The target was a bacterial DUF493 domain-containing protein.

Target sequence: MSPSGKEETPLEFPLECHFRIIAEDLQNMHFVIETVLMELGVHDPLEQSNTSAKGKYISFSVSTSVESLDKLNKIDKELRLIQGVKMVL

Starting nanobody, numbered sequentially along the chain: QVQLQESGGGLVQAGGSLRLSCAASGSIFNTVESGWYRQAPGKLRELVAAIDHGGSTEYADSVKGRFTISRDNAKNTVYLQMNSLKAEDTAVYYCNAEAYEDGEFTDYWGQGTQVTVSS

Predicted complex (target, then binder):
Amino acid sequence: MSPSGKEETPLEFPLECHFRIIAEDLQNMHFVIETVLMELGVHDPLEQSNTSAKGKYISFSVSTSVESLDKLNKIDKELRLIQGVKMVL
Amino acid sequence: QVQLQESGGGLVQAGGSLRLSCAASGSIFNTVESGWYRQAPGKLRELVAAIDHGGSTEYADSVKGRFTISRDNAKNTVYLQMNSLKAEDTAVYYCNAEAYEDGEFTDYWGQGTQVTVSS
């Protein structure tokens, strides 16, 4: 965490965000993630993509337009809290 | 091009201890899970211990209470502390890391380190 005084490129909203979600390949994981997204007002389709070589993990992705930094951070936080989700990128 | 290097194997008397290290030559920030597998002569490779991105651990029943997996992210290193070693623990131990990179899962394996437990 850097102290203040560094210049950052400001984010301009609305922002098109692509979330990648790495989770355990548990039964109903797609449904659970989709339900959380809907409760956050994200109605864009949740796509399932790859499974890990040992079959233990699965990736999902969703692209959505986000209206504020607060919303972006809330989506990220709520996805990370889902049981079985290991990474949100 | 991440490479995994195991160290710490060798010959030890039953009841003794060893600590295995697995150092990554590149960044492993995208690691979903890291772990240790072993293969004894005439047997299939089996999971010994795993640690996921969030730090949750998993152990084979045969090593629970005797082995501890840990990770030092600053050093890109995963450890296996092996206590109360038994002859049955004799095997080649392999480090493994599963990463998610550029939209794909990638599985990295070390070359293995021999652990031999003598009675």

All structures here were computed rather than measured, as was every judgment of whether an edit strengthened, weakened or preserved binding.

The first round modeled D52N+D107T in the binder, and the pair appeared to impair binding. D52 in CDR2 had formed a salt bridge with the target's K86, and D107 in CDR3 with the target's K54. The neutral replacements only grazed the target, and the binder's E98 lost its own bridge to K54. These lysines probably favored acidic partners, though the two edits could not be judged separately. The starting design remained the template, the best design so far and the base for the next round.

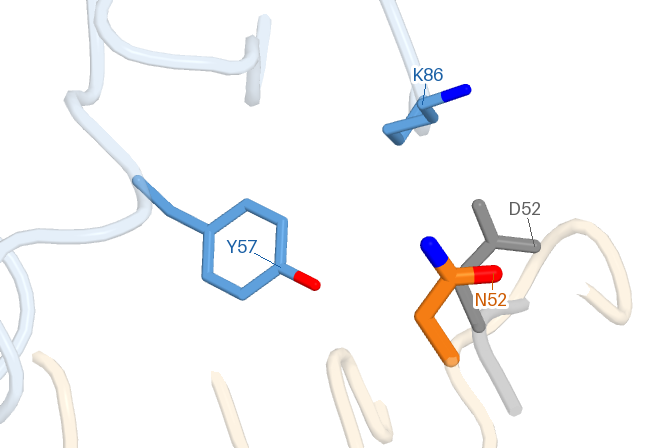
D52N beside target Y57 and K86, with the old side chain in gray, the new one in orange and target residues in blue. In every panel, a dashed line is a polar contact in that particular model; only those that persist from model to model count as bonds in the text.

Round 2 placed F105Y+D107E in CDR3, likely giving a poorer binder than the template. F105 had lain across target I22, N50 to S52 and Y57 to S59. Tyrosine covered most of that patch and added hydrogen bonds to the backbone at I58 and S59. E107 still paired with target K54, but the binder's E98 no longer did. The new bonds may not have repaid the cost of burying a hydroxyl, or the longer acid may have disturbed the arrangement around the lysine.

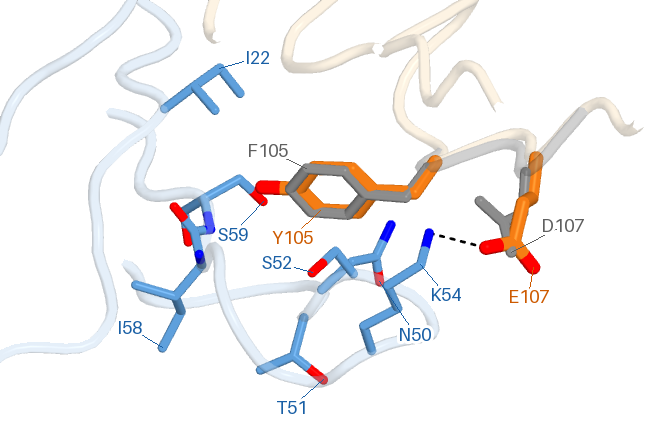
F105Y+D107E with target I22, N50 to S52, K54, I58 and S59.

In round 3, V32A+D52S seemed to diminish predicted affinity sharply. V32 in CDR1 had rested against target I22, Y57 and M87, a largely hydrophobic surface, while D52 supplied the bridge to target K86. The variant could not be placed reliably on the target, so its contacts were unknown. Shrinking the valine and removing the charge could each have contributed.

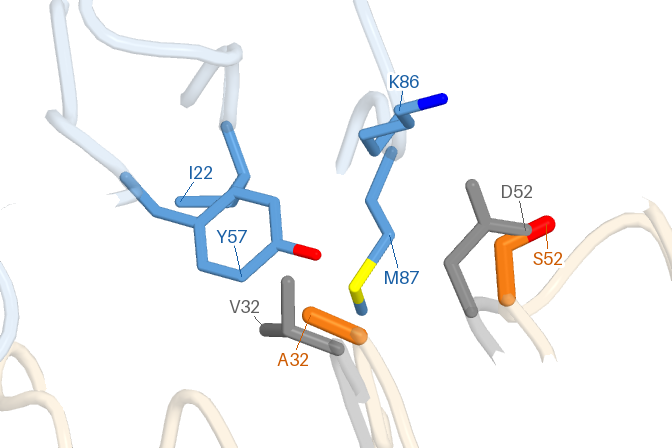
V32A+D52S with target I22, Y57, K86 and M87.

Round 4 modeled E58Y+F105L, which appeared to weaken binding. E58 in CDR2 had formed a salt bridge with target K56, whereas tyrosine found no lasting partner. L105 stayed on the phenylalanine's patch but no longer reached target N50 or S59, and the binder's Y100 also lost hold of S59. Small gains elsewhere apparently did not make up for a missing charge pair and a smaller hydrophobic side chain.

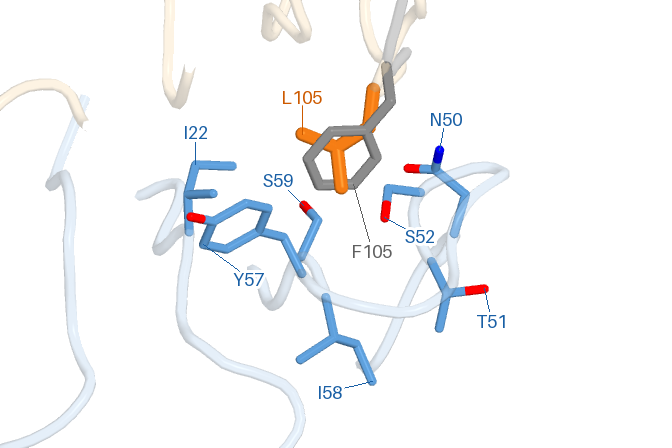
F105L with target I22, N50 to S52 and Y57 to S59.

Round 5 tried V32T+F105L, and the result was likely a far poorer binder than the template. No dependable bound structure emerged. Threonine is about the size of valine but would bring a hydroxyl to the surface formed by target I22, Y57 and M87. Since leucine at 105 had still allowed a bound model in round 4, suspicion fell on that added polarity, although V32T was not tested alone.

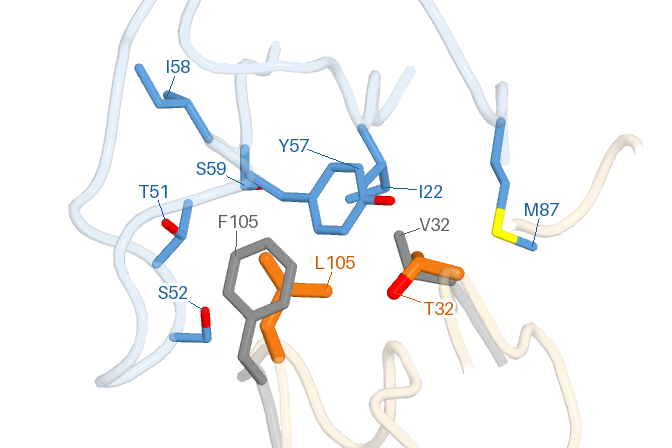
V32T+F105L with target I22, T51, S52, Y57 to S59 and M87.

In round 6, N96T+Y100H+F105Y seemed to reduce modeled affinity severely. In the template, N96 hydrogen-bonded to target K54, and Y100 lay against target I22, S59 and L89 with a hydrogen bond to S59. The shorter threonine and histidine may have fallen short of those partners while the neighboring ring at 105 changed too. With the binding mode uncertain, the loss could not be assigned to any one of these CDR3 edits.

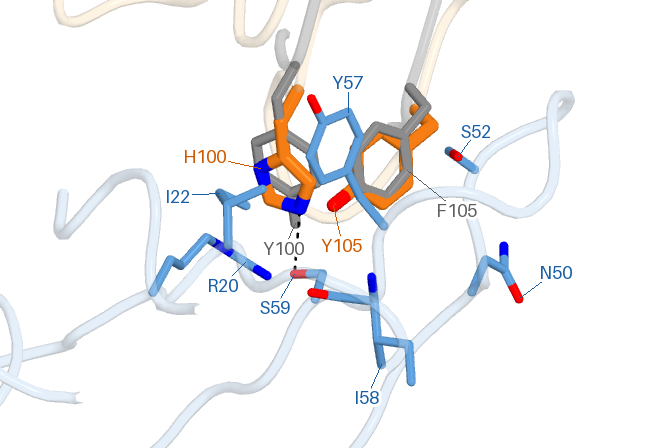
Y100H+F105Y with target R20, I22, N50, S52 and Y57 to S59.

Round 7 modeled H53N+G103N, and the pair appeared to enhance binding. In CDR2, H53 had leaned on target M87, whereas N53 hydrogen-bonded to the backbone of target K86. In CDR3, N103 kept the glycine's backbone bond to target N50 and added a hydrogen bond to target R20. The binder's N30 also reached target L89, and its V32 reached target K86. Small amides plausibly suited these polar groups at the margins of the site. Both edits entered the template.

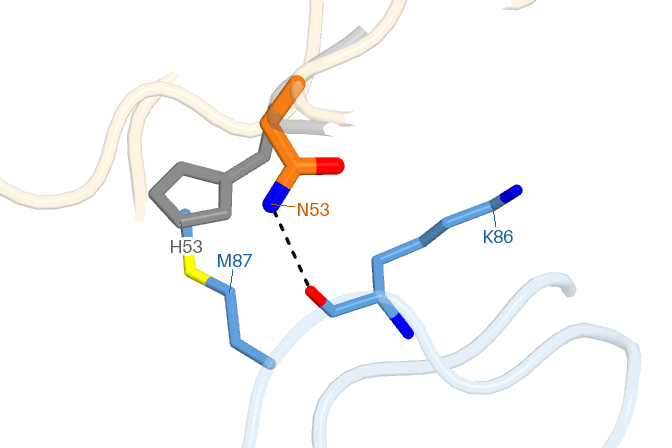
H53N with target K86 and M87.

Round 8 introduced Y100F+N103S+F105M, likely making a poorer binder than the new template. F100 stayed against target R20, I22 and S59 and touched L89, but had no hydroxyl to bond with S59. S103 made no persistent contact. M105 held target I22 and N50 to S52, with a backbone bond to N50, while giving up Y57 to S59. A flexible methionine apparently covered this broad patch less well than a flat ring, though the lost side-chain hydrogen bonds could also explain the decline.

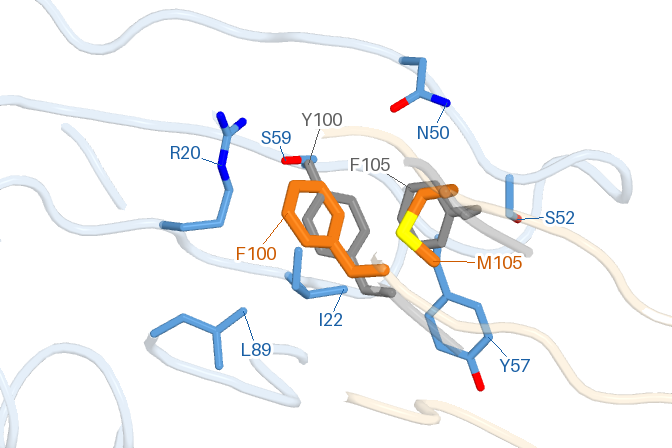
Y100F+F105M with target R20, I22, N50, S52, Y57, S59 and L89.

In round 9, V32W+E98I seemed to cut predicted affinity heavily. E98 in CDR3 had made a hydrogen bond to target S52 and a salt bridge to target K54, neither of which an isoleucine side chain can form. Tryptophan may also have been too bulky for the valine's place among target I22, Y57, K86 and M87. The modeled complex was too uncertain to check either explanation.

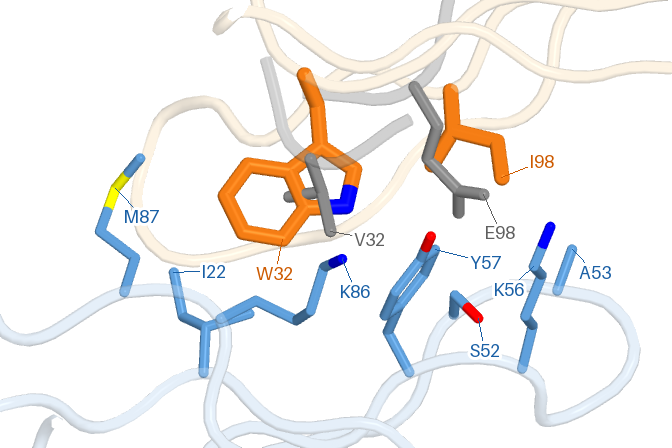
V32W+E98I with target I22, S52, A53, K56, Y57, K86 and M87.

Round 10 modeled N30V+T31Y+N53Y, which appeared to impair binding. In CDR1, N30 had touched target M87 and L89, but valine kept only M87, and Y31 skimmed M87 much as threonine had. Y53 exchanged the hydrogen bond to the target's K86 backbone for contact with M87, resembling the original histidine. The binder's V32 lost K86 as well. Much of what round 7 had gained on this side was undone, which probably accounted for the drop.

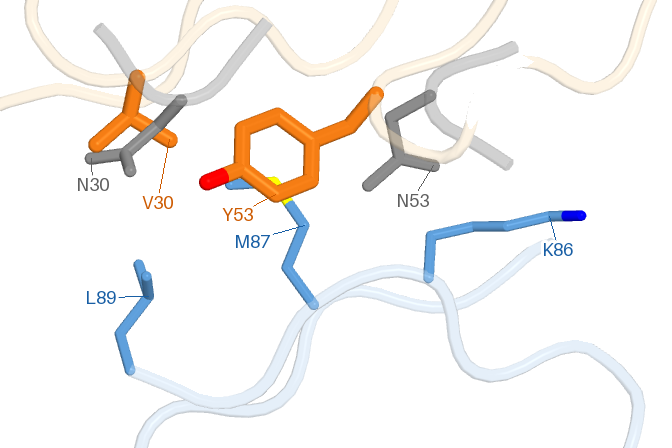
N30V+N53Y with target K86, M87 and L89.

Round 11 tested D52L+N103W+F105L, likely a much poorer binder than the template. L52 removed an acid that sat close to the target's like-charged E24, but it also gave up the bridge to target K86, and the binder's N53 lost its bond to that residue's backbone. W103 lay against target R20 without the asparagine's hydrogen bonds, while L105 covered less surface than phenylalanine, though it made a backbone bond to target N50. Any relief of charge repulsion was apparently outweighed by these losses.

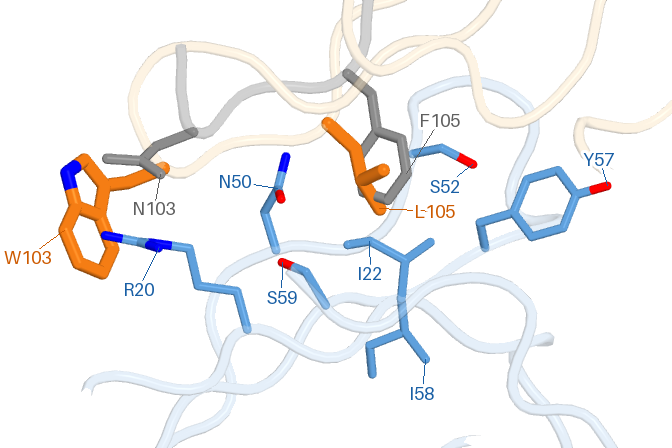
N103W+F105L with target R20, I22, N50, S52 and Y57 to S59.

In round 12, Y100R+N103S seemed to lower computed affinity drastically, and no trustworthy complex was obtained. Y100 had sat against target R20, I22 and S59, so arginine would have replaced an aromatic ring with a positive charge close to another arginine. Serine at 103 also risked the bonds to target R20 and N50, as in round 8. Repulsion was a plausible cause, but an unconfirmed one.

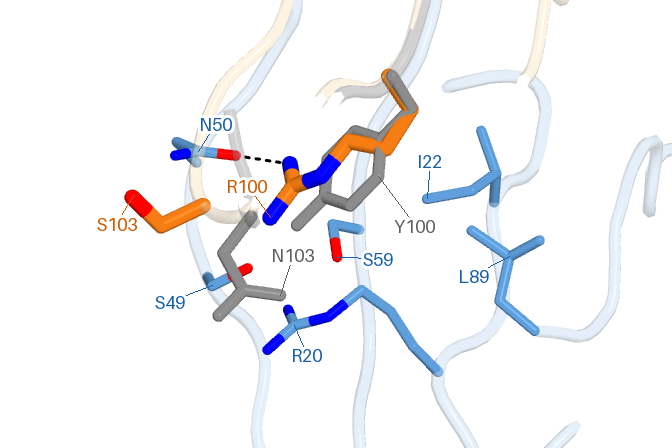
Y100R+N103S with target R20, I22, S49, N50, S59 and L89.

Round 13 modeled T31V+V32I+N103G, and the combination appeared to strengthen binding. I32 met the same target residues as valine, I22, Y57, K86 and M87, and its extra carbon may have filled the space better. V31 still only brushed target M87. Restoring glycine at 103 kept the backbone bond to target N50 but dropped the bond to R20, and the binder's Y100 lost its bond to target S59. The gain came despite those losses and could not be credited to a single edit. All three were carried forward.

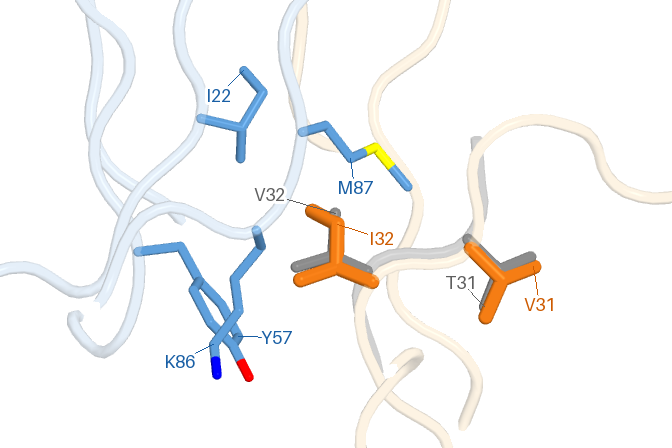
T31V+V32I with target I22, Y57, K86 and M87.

Round 14 brought F29P+S56T, likely on par with the template as a binder. Neither position 29 in CDR1 nor position 56 in CDR2 made a sustained contact with the target before or after, which was consistent with the lack of effect. The edits were not kept.

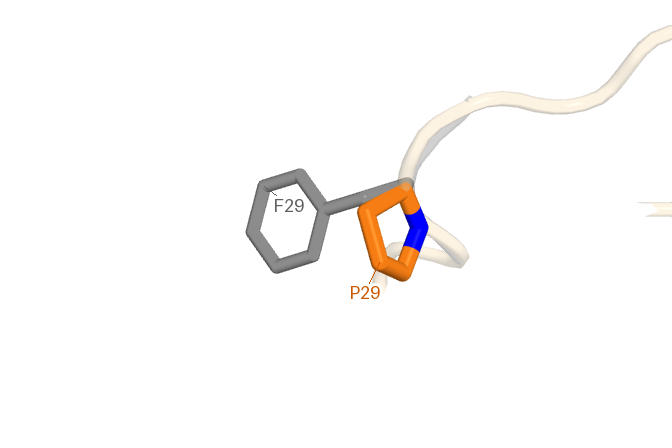
F29P, with no target residue close enough to be drawn.

In round 15, I32Y+E33L+Y100H seemed to diminish predicted affinity greatly. E33 in CDR1 had lain against target K56 and Y57, with a salt bridge to the first and a hydrogen bond to the second, and leucine could supply neither. Tyrosine at 32 risked crowding the isoleucine's site, and histidine at 100 offered a smaller, more polar ring to target I22 and L89. The variant had no well-defined position on the target, leaving each edit's share unknown.

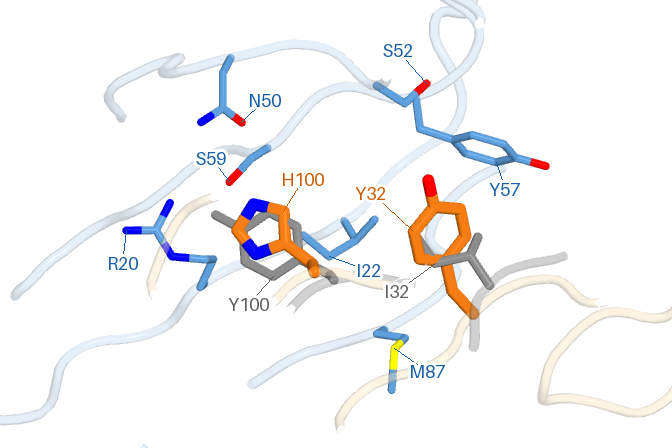
I32Y+Y100H with target R20, I22, N50, S52, Y57, S59 and M87.

Round 16 modeled I32G+F105Y, which appeared to impair binding severely and gave no reliable complex. Glycine removed the whole side chain that had met target I22, Y57, K86 and M87. Tyrosine at 105 had been compatible with a bound model in round 2, so the emptied site at 32 was the likelier cause, although the templates differed.

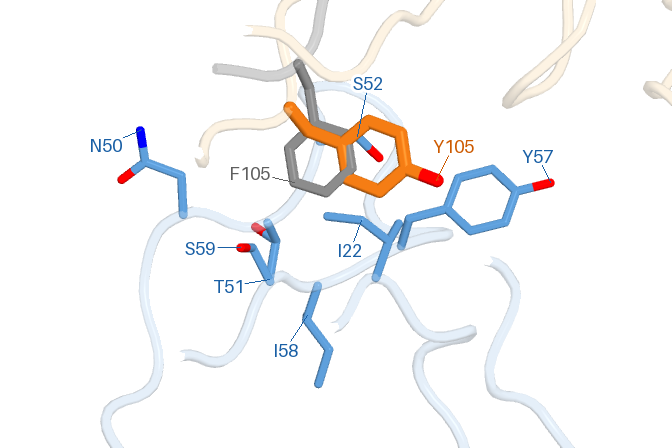
F105Y with target I22, N50 to S52 and Y57 to S59.

Round 17 made S34E+E101Q, likely yielding a better binder than the template. Neither position 34 in CDR1 nor position 101 in CDR3 held a steady contact with the target in either form, though the binder's Y100 regained its hydrogen bond to target S59. The contacts did not otherwise explain the gain, which may have come indirectly through loop shape or charge placement. Both edits joined the template.

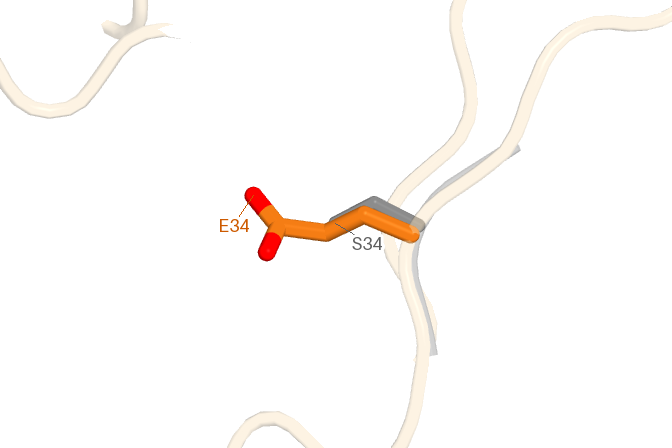
S34E, with no target residue near enough to be shown.

In round 18, F29P+D102R seemed to leave predicted affinity about intact. Position 29 again stayed clear of the target, and position 102 in CDR3 had no regular partner as either aspartate or arginine. Even a charge reversal was apparently tolerated there. The template was left as it was.

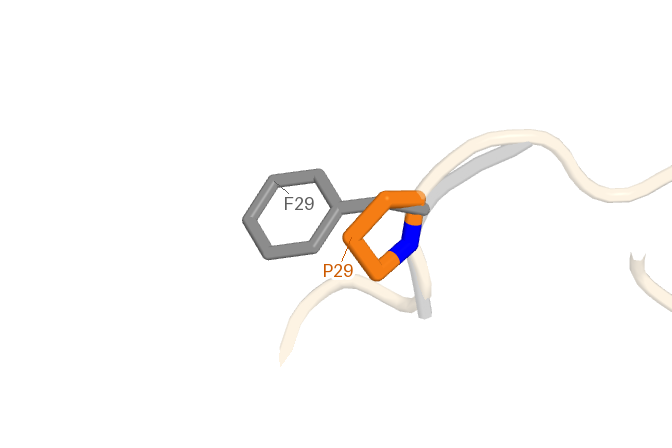
F29P, drawn without target residues because none lies close enough.

Round 19 modeled D52Q+F105G, and the pair appeared to weaken binding greatly. Q52 hydrogen-bonded to target Y57 in place of the salt bridge to K86, and the binder's N53 lost its bond to the K86 backbone. G105 retained only a faint touch on target T51 from the phenylalanine's whole patch, and the binder's Y100 came away from target S59. Stripping out the ring and the charge together probably loosened both CDR3 and CDR2.

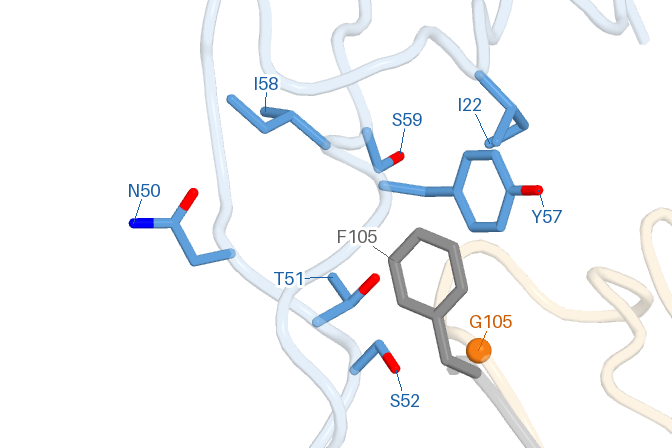
F105G with target I22, N50 to S52 and Y57 to S59.

The best design overall was the template from round 17, carrying T31V+V32I+S34E+H53N+E101Q, with position 103 back at its original glycine. It was predicted to bind far better than the starting nanobody, and its interface was modeled with confidence.

Final sequence: QVQLQESGGGLVQAGGSLRLSCAASGSIFNVIEEGWYRQAPGKLRELVAAIDNGGSTEYADSVKGRFTISRDNAKNTVYLQMNSLKAEDTAVYYCNAEAYQDGEFTDYWGQGTQVTVSS

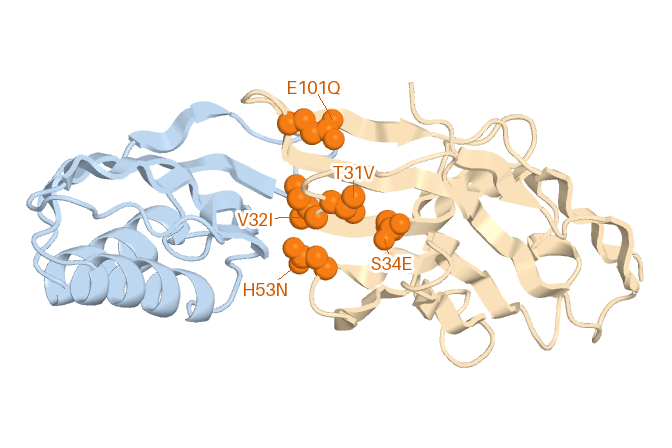
The final complex, with the target in pale blue, the binder in pale orange and the side chains that differ from the start as orange spheres.

The predictions favored a binder that covered the strand surface around target I22 and Y57 with well-fitted hydrophobic side chains, though edits always came in groups and each preference was an inference. Binder position 32 did best with a medium, branched, nonpolar residue, isoleucine in the best design. Every variant with a smaller, polar or aromatic residue there fared far worse. Phenylalanine was favored at 105, spanning target I22, N50 to S52 and Y57 to S59, and tyrosine at 100, against target R20, I22 and S59. No variant replacing either ring matched its template.

Around that core, the models favored acids facing the target's lysines: binder E33 and E58 for K56, D52 for K86, and E98 and D107 for K54, supported by N96 and the framework's Y37. Asparagine at binder position 53 suited the target's K86 backbone, N30 reached target M87 and L89, and glycine at 103 sufficed for the backbone bond to target N50. Binder positions 29, 56 and 102 tolerated the changes tried, while E34 and Q101 were favored as a pair without steady contacts of their own. The changes to avoid, by these predictions, were neutralizing the lysines' acidic partners, emptying or overfilling position 32, shrinking the ring at 105, and probably placing a positive charge at 100, beside the target's R20.